A binder to this site on the Peptidase M15A C-terminal domain-containing protein faces a mixed chemical surface. Cysteine, proline and isoleucine side chains lie close to acidic and basic ones, so covering the nonpolar parts risks stripping water from charges that then need new partners. The binder here is a nanobody (VHH). All structures are modelled, and every effect on binding is a prediction drawn from them, not a measurement.

Target sequence: MIMSEWKNFRDEELQCKCCGADNTSLEFRELMDIVQELREELGFPFRITSAYRCEDHPIEAKKDKHGQHTIAAIDINVWGDQAVRLIEAALEKGITGLGVNQKGPYHQRFIHLDMRDGPRVIWSY

Starting nanobody: EVQLLESGGGEVQPGGSLRLSCAASGFTVSDYYMSWYRQAPGKQREWVSTIAPDGTTKYAESVKGRFTISRDNAKNTLYLQMSSLRAEDTAVYYCATFIIYDDDPSDYEARYWGQGTLVTVKP

This is the structural model for those sequences.
């Protein structure tokens, strides 16, 4: 099998960078099913900057309470109109956690998506 | 600028050994998570091993006990010592790191790859 379960995404870009571990949770599968649908509907490439982070990942290991990347989250490098279109479509599909980083150089910009429990939230980094 | 250059690949018989090297520039290898990945023909790139800044090592189950990741901080070089090689280890091997840019209020991580070195284990 040369493609991931989600046809537009490679396994390695979804795995933890520090240890290569897969996220096998149902929550991540549900998120990625939505993300694959978004990719197909919007028609532009999603460059993934982060997906699964294990508890030992340096970003997570520094936290008293681990973030949604240890459960199910994805950061997509997009900006401008593509970011606006992604946000609109993601909210329509039931995304509940939406983080916005649209400052600085384009390669650093991303939109964070997760399916956290509770009311929808948006935050800026 | 971050650069990673692998070397040491080649042909080897089953049960043989090779040592891969990855010369790094633009950063200090002991300050970052350094990894080896591999990509067999027709397969996706898969993680092989990581060495953390504190020296802790981790390995994929398929290579545990046969491969050893190490580094030489004076030479700014990462190594992968491969032994008991099998046909399924045939792949292009890539050196990789990720760098965390810890700017308040956001952290992000960026992946860097070398160009790869081919290891062929004869069937």
């Amino acid at each position: 099998m040369i493609m991931s379960e989600w046809k537009n995404f490679r396994d390695e870009e979804l795995q933890c960078k520090c240890c290569g571990a897969d996220n096998t949770s149902l929550e991540f599968r549900e998120l990625m099913d939505i993300v694959q649908e978004l990719r197909e509907e919007l028609g532009f490439p999603f460059r993934i900057t982060s997906a699964y982070r294990c508890e030992d990942h340096p970003i997570e290991a520094k936290k008293d309470k681990h973030g949604q990347h240890t459960i199910a989250a994805i950061d997509i490098n997009v900006w401008g109109d593509q970011a606006v279109r992604l946000i609109e479509a993601a909210l329509e599909k039931g995304i509940t956690g939406l983080g916005v980083n649209q400052k600085g150089p384009y390669h650093q910009r991303f939109i964070h998506l997760d399916m956290r429990d509770g009311p929808r939230v948006i935050w800026s980094y | 600028e971050v650069q990673l250059l692998e070397s040491g690949g080649g042909e080897v018989q089953p049960g043989g050994s090779l040592r891969l090297s990855c010369a790094a520039s633009g950063f200090t290898v002991s300050d970052y998570y350094m990894s080896w990945y591999r990509q067999a023909p027709g397969k996706q790139r898969e993680w092989v091993s990581t060495i953390a800044p504190d020296g802790t090592t981790k390995y994929a189950e398929s290579v545990k006990g046969r491969f050893t990741i190490s580094r030489d901080n004076a030479k700014n070089t990462l190594y992968l010592q491969m032994s008991s090689l099998r046909a399924e280890d045939t792949a292009v091997y890539y050196c990789a790191t990720f760098i965390i840019y810890d700017d308040d209020p956001s952290d992000y991580e960026a992946r860097y790859w070398g160009q790869g070195t081919l290891v062929t284990v004869k069937p």

Numbering runs sequentially along each chain and follows no antibody scheme. At the start, the nanobody's framework, CDR1 and CDR2 touch target residues including D11, E12, C18 to G20, D56 and P58, while CDR3 reaches from target K17 across to Q108 and Y125. Each variant makes one replacement in the working design, the best design up to that point.

The replacement E109→I alters a CDR3 glutamate that forms salt bridges with target K17 and R53 and hydrogen bonds with target S50 and H57. Computed binding goes down sharply, and the glutamate stays. The variant cannot be placed on the target with confidence. Isoleucine offers neither charge nor side-chain hydrogen bonds, so it probably leaves this polar cluster without a partner.

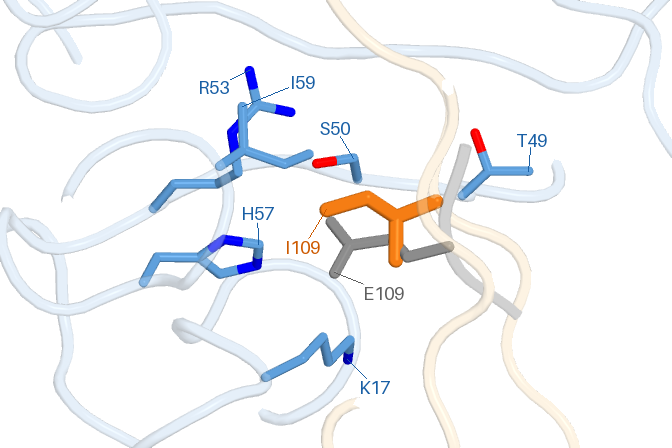
E109→I is shown with target K17, S50, R53 and H57, with the old side chain in gray, the new one in orange and target residues in blue. These views use one predicted model apiece and draw its polar contacts as dashes; the text follows the consensus of the predictions, so the two can differ.

Nearby in CDR3, R111→H replaces an arginine that rests against target K17. This variant is far inferior by the score and is set aside. Its position on the target is uncertain, so no new contacts can be described. Histidine is shorter and mostly neutral, which suggests that the arginine's reach, its charge or both matter.

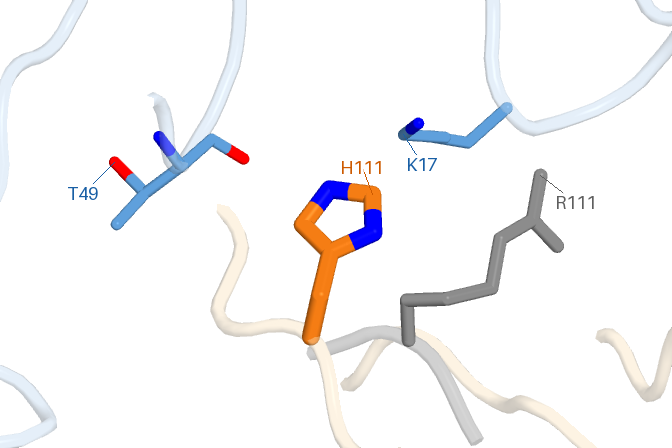
R111→H is shown beside target K17 and T49.

The CDR3 tyrosine changed in Y108→H lies against target Q108 and hydrogen-bonds to it. The replacement is predicted to improve binding and enters the working design. The histidine contacts target F110 instead, and binder S106 loses its hydrogen bond to target N101. A more polar side chain may suit this spot better than the phenol ring, although the contacts alone do not explain the gain.

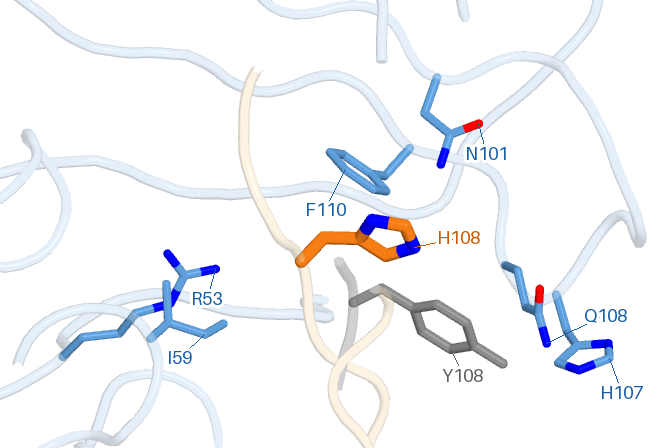
Y108→H is shown among target N101, H107, Q108 and F110.

D103→K reverses the charge of a CDR3 aspartate that only grazes target N101 and Y125. Computed binding goes up, and K103 is carried forward with H108. The lysine has no persistent partner on the target, so any benefit is presumably indirect, perhaps through the charge balance or shape of this acidic binder loop.

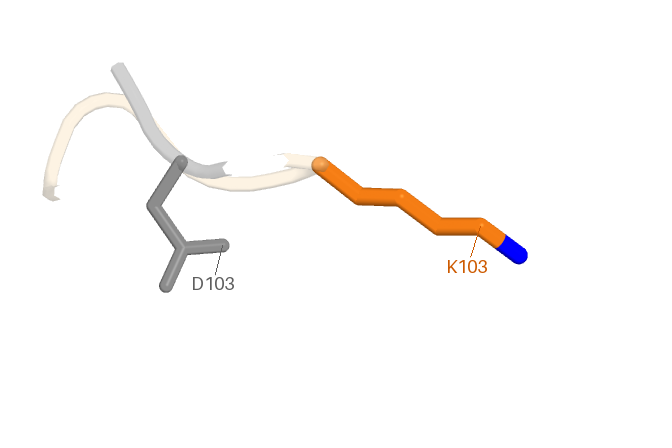
D103→K is shown with the old binder laid onto the new pose and no target residue near enough to draw.

In CDR2, A52→Q lengthens an alanine that makes no regular contact with the target. The variant is about level by the score, and the working design keeps alanine. Glutamine finds no partner either, which is consistent with a position that has spare room and contributes little to the interface.

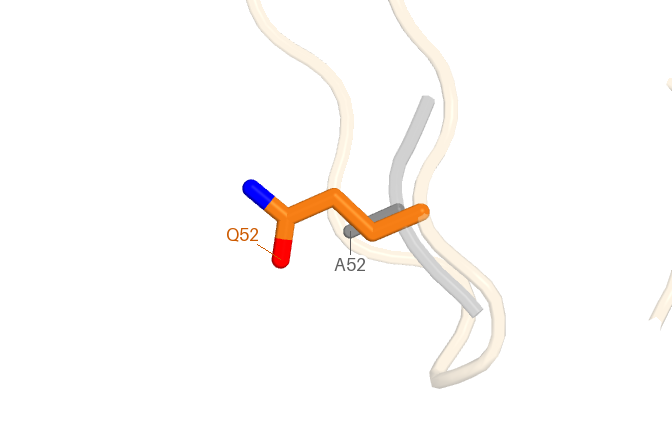
A52→Q is shown with no target residue within drawing range.

S106→Y puts a large ring in place of a CDR3 serine that touches target Y125. The replacement is predicted to impair binding and is not kept. Tyrosine meets the same target residue and adds no other steady contact. Its bulk may be awkward for this part of the loop to accommodate.

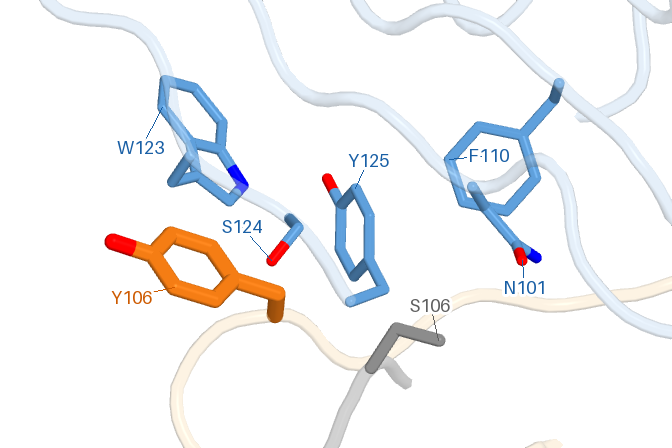
S106→Y is shown near target N101, F110, W123 and Y125.

E109→S substitutes a small polar residue for the CDR3 glutamate, which still bonds to target K17, R53, S50 and H57 and now also touches I59. The result is far inferior by the score, so E109 remains. No reliable binding arrangement emerges. Taken with the isoleucine variant, this implies that polarity alone is insufficient and that the cluster needs a negative charge held far enough out to reach both basic residues.

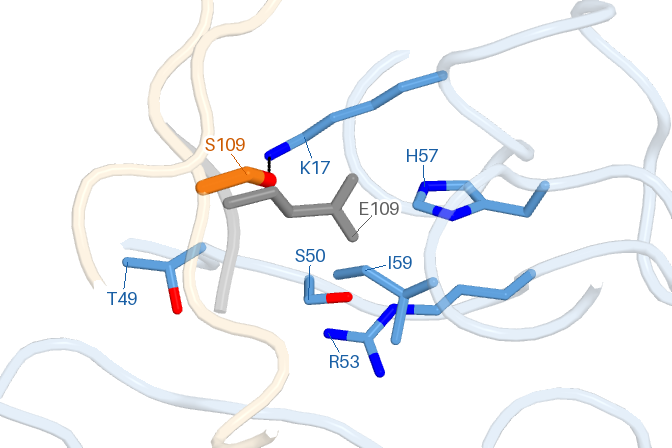
E109→S is shown with target K17, S50, R53, H57 and I59.

P105→N removes a CDR3 proline that lies against target Y125 in the starting complex but has no lasting contact in the working design. Computed binding goes up markedly, and N105 joins K103 and H108. The asparagine merely brushes target Y125, while binder H108 gains contact with target Q108. Such modest changes hardly account for the size of the effect. Releasing the backbone from the proline ring may let the loop settle more favorably.

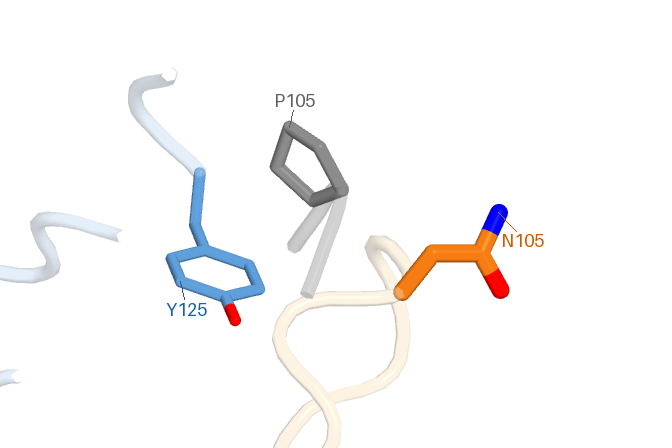
P105→N is shown next to target Y125.

H108→R exchanges the CDR3 histidine, now resting on target Q108, for a longer, positively charged residue. Predicted binding is essentially unchanged, and histidine is retained. Arginine touches both target Q108 and F110, binder S106 also meets F110, and binder D102 gains a salt bridge to target K62. The position appears to accept either polar, nitrogen-bearing side chain, and the extra contacts bring no net advantage.

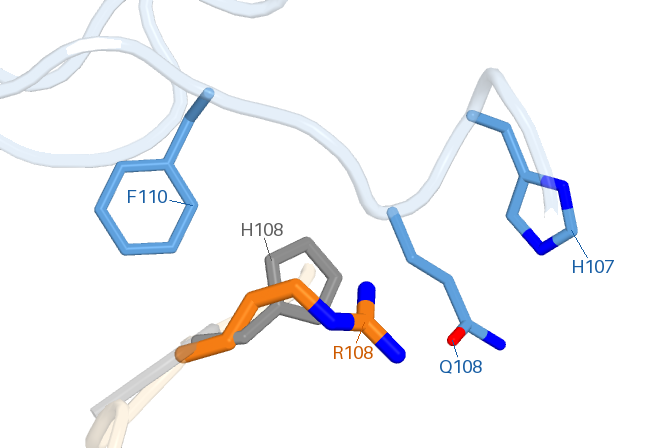
H108→R is shown with target H107, Q108 and F110.

D102→L places a hydrophobic side chain at a CDR3 position that has no steady target partner in the working design. The variant is inferior by the score and is dropped. Leucine also stays clear of the target, so direct contacts give no explanation. The aspartate may support the loop's conformation, or simply tolerate exposure to water better.

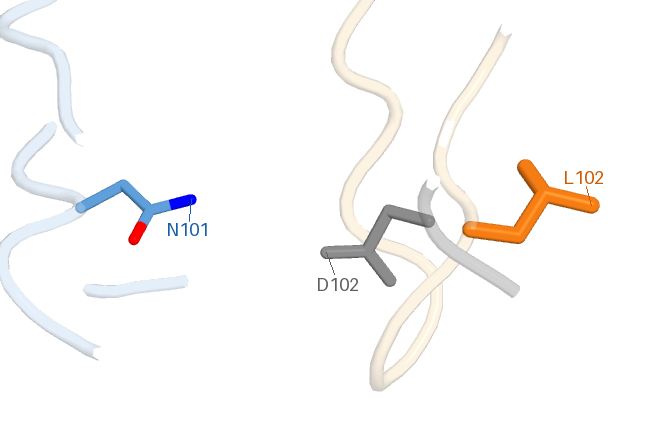
D102→L is shown near target N101.

Near the start of CDR3, F98→E replaces a phenylalanine nestled against target K17, C18, H57 and P58. This is predicted to impair binding severely, and F98 is kept. The model yields no dependable placement for the variant. A likely cause is that a strongly hydrated carboxylate cannot stand in for a broad nonpolar ring, even with a target lysine nearby.

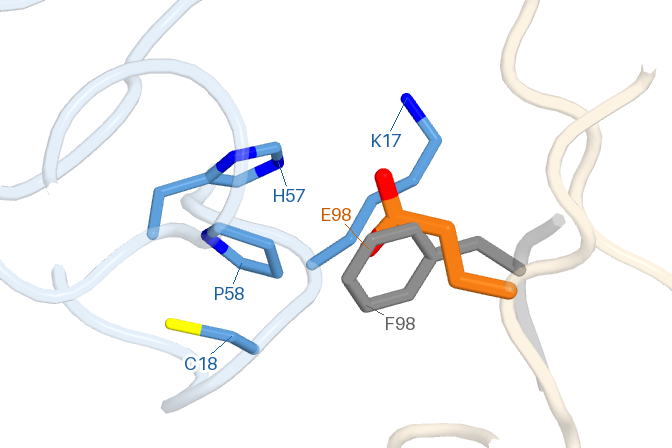
F98→E is shown with target K17, C18, H57 and P58, with the variant laid onto the earlier design's pose.

R111→L removes the charge of the CDR3 arginine, which in the working design forms a salt bridge with target E12 as well as touching K17. Computed binding goes down steeply, and arginine stays. Leucine preserves the K17 contact but cannot form the bridge. Binder framework residues Y37 and W113 also lose contact with target E12, while binder R45 gains it. Both replacements at position 111 thus point to a need for a long, positively charged side chain.

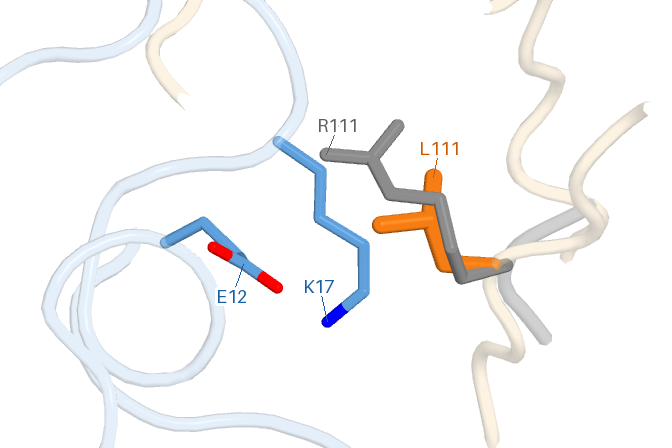
R111→L is shown with target E12 and K17.

S106→T adds a methyl group to the CDR3 serine, which now makes only glancing contact with target N101, F110 and Y125. By the score there is little to choose between the two, and serine remains. Threonine sits more closely against target F110 and Y125. Set beside the tyrosine variant, this suggests room for a small increase in size but not for a large ring.

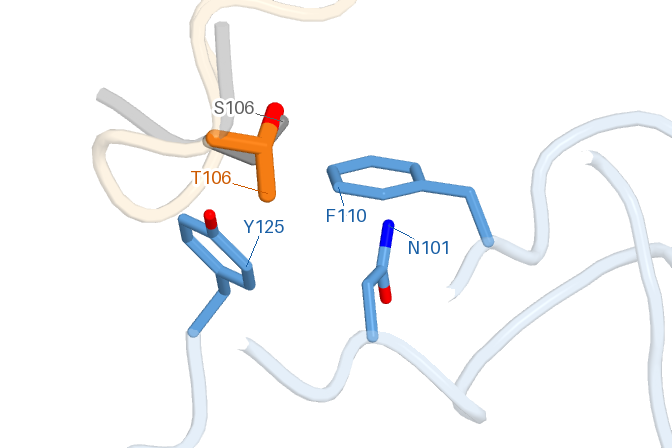
S106→T is shown beside target N101, F110 and Y125.

F98→P puts proline where the CDR3 phenyl ring meets target K17, C18, H57 and P58. The variant proves far inferior by the score and is not adopted. How it would sit on the target is unresolved. Although largely nonpolar, proline is probably too short to span these residues, and it may also distort the backbone leading into the loop.

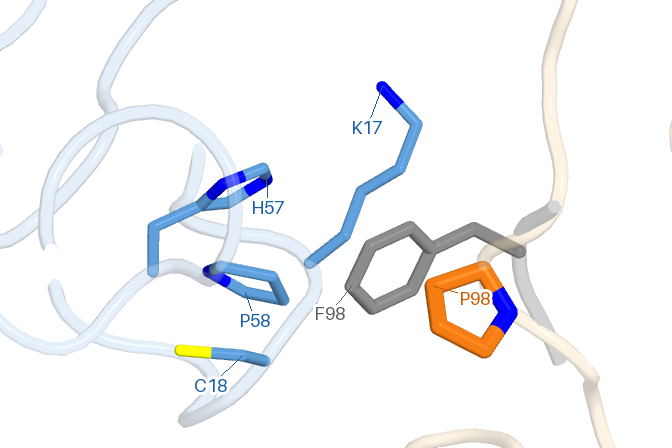
F98→P is shown laid onto the earlier design's pose, alongside target K17, C18, H57 and P58.

I100→S shortens a CDR3 isoleucine that covers P58 and I59 in a helical stretch of the target. Computed binding goes down by a wide margin, leaving I100 in place. Serine still reaches target I59 but loses P58. A small hydroxyl-bearing side chain presumably shields this nonpolar pair poorly.

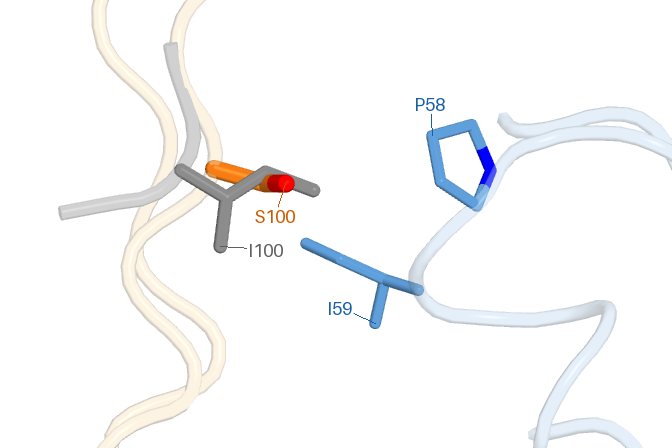
I100→S is shown against target P58 and I59.

F98→Y adds a single hydroxyl to the CDR3 ring that contacts target K17, C18, H57 and P58. The addition is predicted to impair binding greatly, and phenylalanine is retained. No trustworthy model of the bound variant results. Because the ring itself is preserved, the likely difficulty is a snug site with no room, or no hydrogen-bond partner, for the hydroxyl.

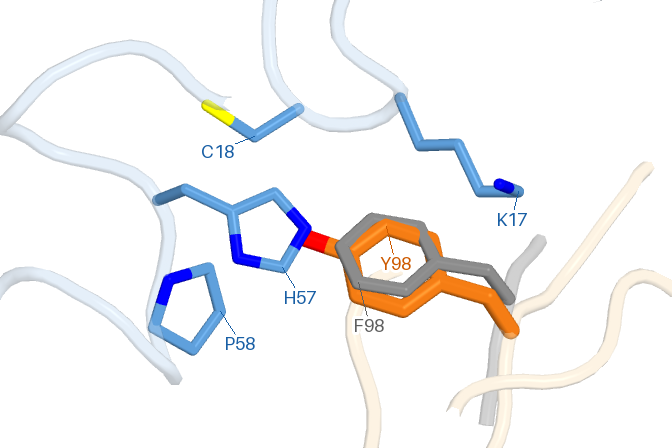
F98→Y is shown among target K17, C18, H57 and P58.

I100→F enlarges the CDR3 side chain lying on target P58 and I59 while keeping it hydrophobic. By the score the variant is far inferior, and the working design is unchanged. Phenylalanine touches the same two residues, so no missing partner explains the drop. Together with the serine variant, it suggests that isoleucine's size and branched shape matter along with its nonpolar character.

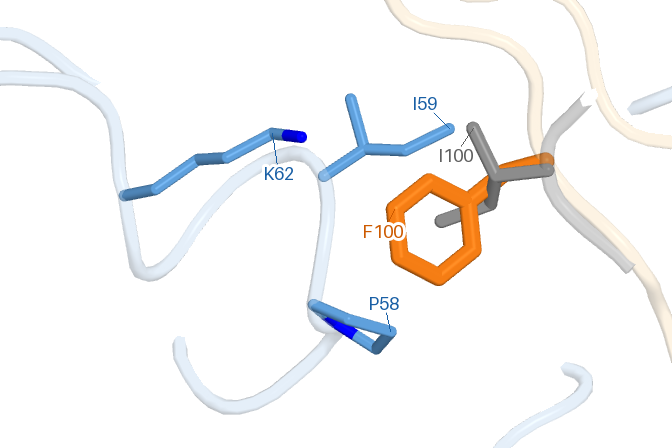
I100→F is shown with target P58, I59 and K62.

F98→L sets a smaller aliphatic group in place of the CDR3 ring spanning target K17, C18, H57 and P58. Computed binding goes down, though less than with the other replacements here, and F98 stays. Leucine holds target K17 and P58 but loses C18 and H57. Binder R111 trades its salt bridge with target E12 for a hydrogen bond to the K17 backbone, and binder D102 and D107 gain salt bridges to target K62. Leucine seems to supply suitable chemistry while filling only part of the space.

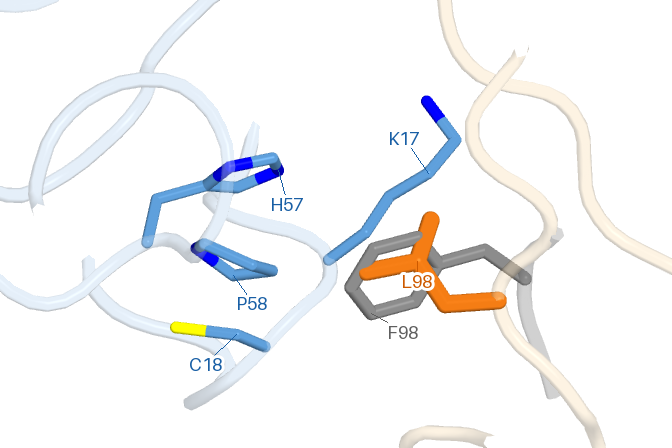
F98→L is shown with target K17, C18, H57 and P58.

The best design overall carries D103→K, P105→N and Y108→H. It is far superior to the starting nanobody by the score, and its interface is predicted with confidence.

Final sequence: EVQLLESGGGEVQPGGSLRLSCAASGFTVSDYYMSWYRQAPGKQREWVSTIAPDGTTKYAESVKGRFTISRDNAKNTLYLQMSSLRAEDTAVYYCATFIIYDKDNSDHEARYWGQGTLVTVKP

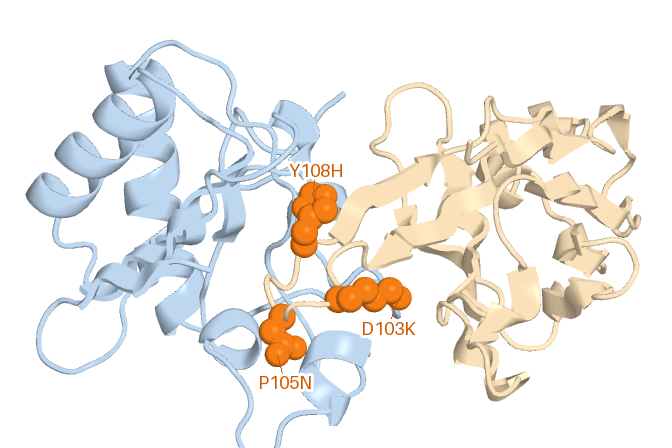
The whole final complex is shown with the target in pale blue, the binder in pale orange and the side chains that differ from the start as orange spheres.

Against this target, the predictions favor a CDR3 that pairs two closely fitted nonpolar side chains with two charged ones. Binder position 98 prefers an unsubstituted phenyl ring against target K17, C18, H57 and P58, and position 100 prefers isoleucine over target P58 and I59. Binder E109 supplies a carboxylate to target K17, R53, S50 and H57, while binder R111 lies along target K17 and pairs with E12. Around them, binder Y33, Y37, Q44, W47, T50, K58, D107 and W113 make further modelled contacts whose importance these variants do not test.

The predicted gains come from the more lightly engaged middle of CDR3, with lysine at 103, asparagine in place of proline at 105, and histidine at 108, where arginine does about as well. Serine or threonine suits position 106, and aspartate is preferred to leucine at 102. The predictions argue against removing the charge at 109 or 111, altering the size or polarity of the side chains at 98 and 100, and placing a bulky ring at 106.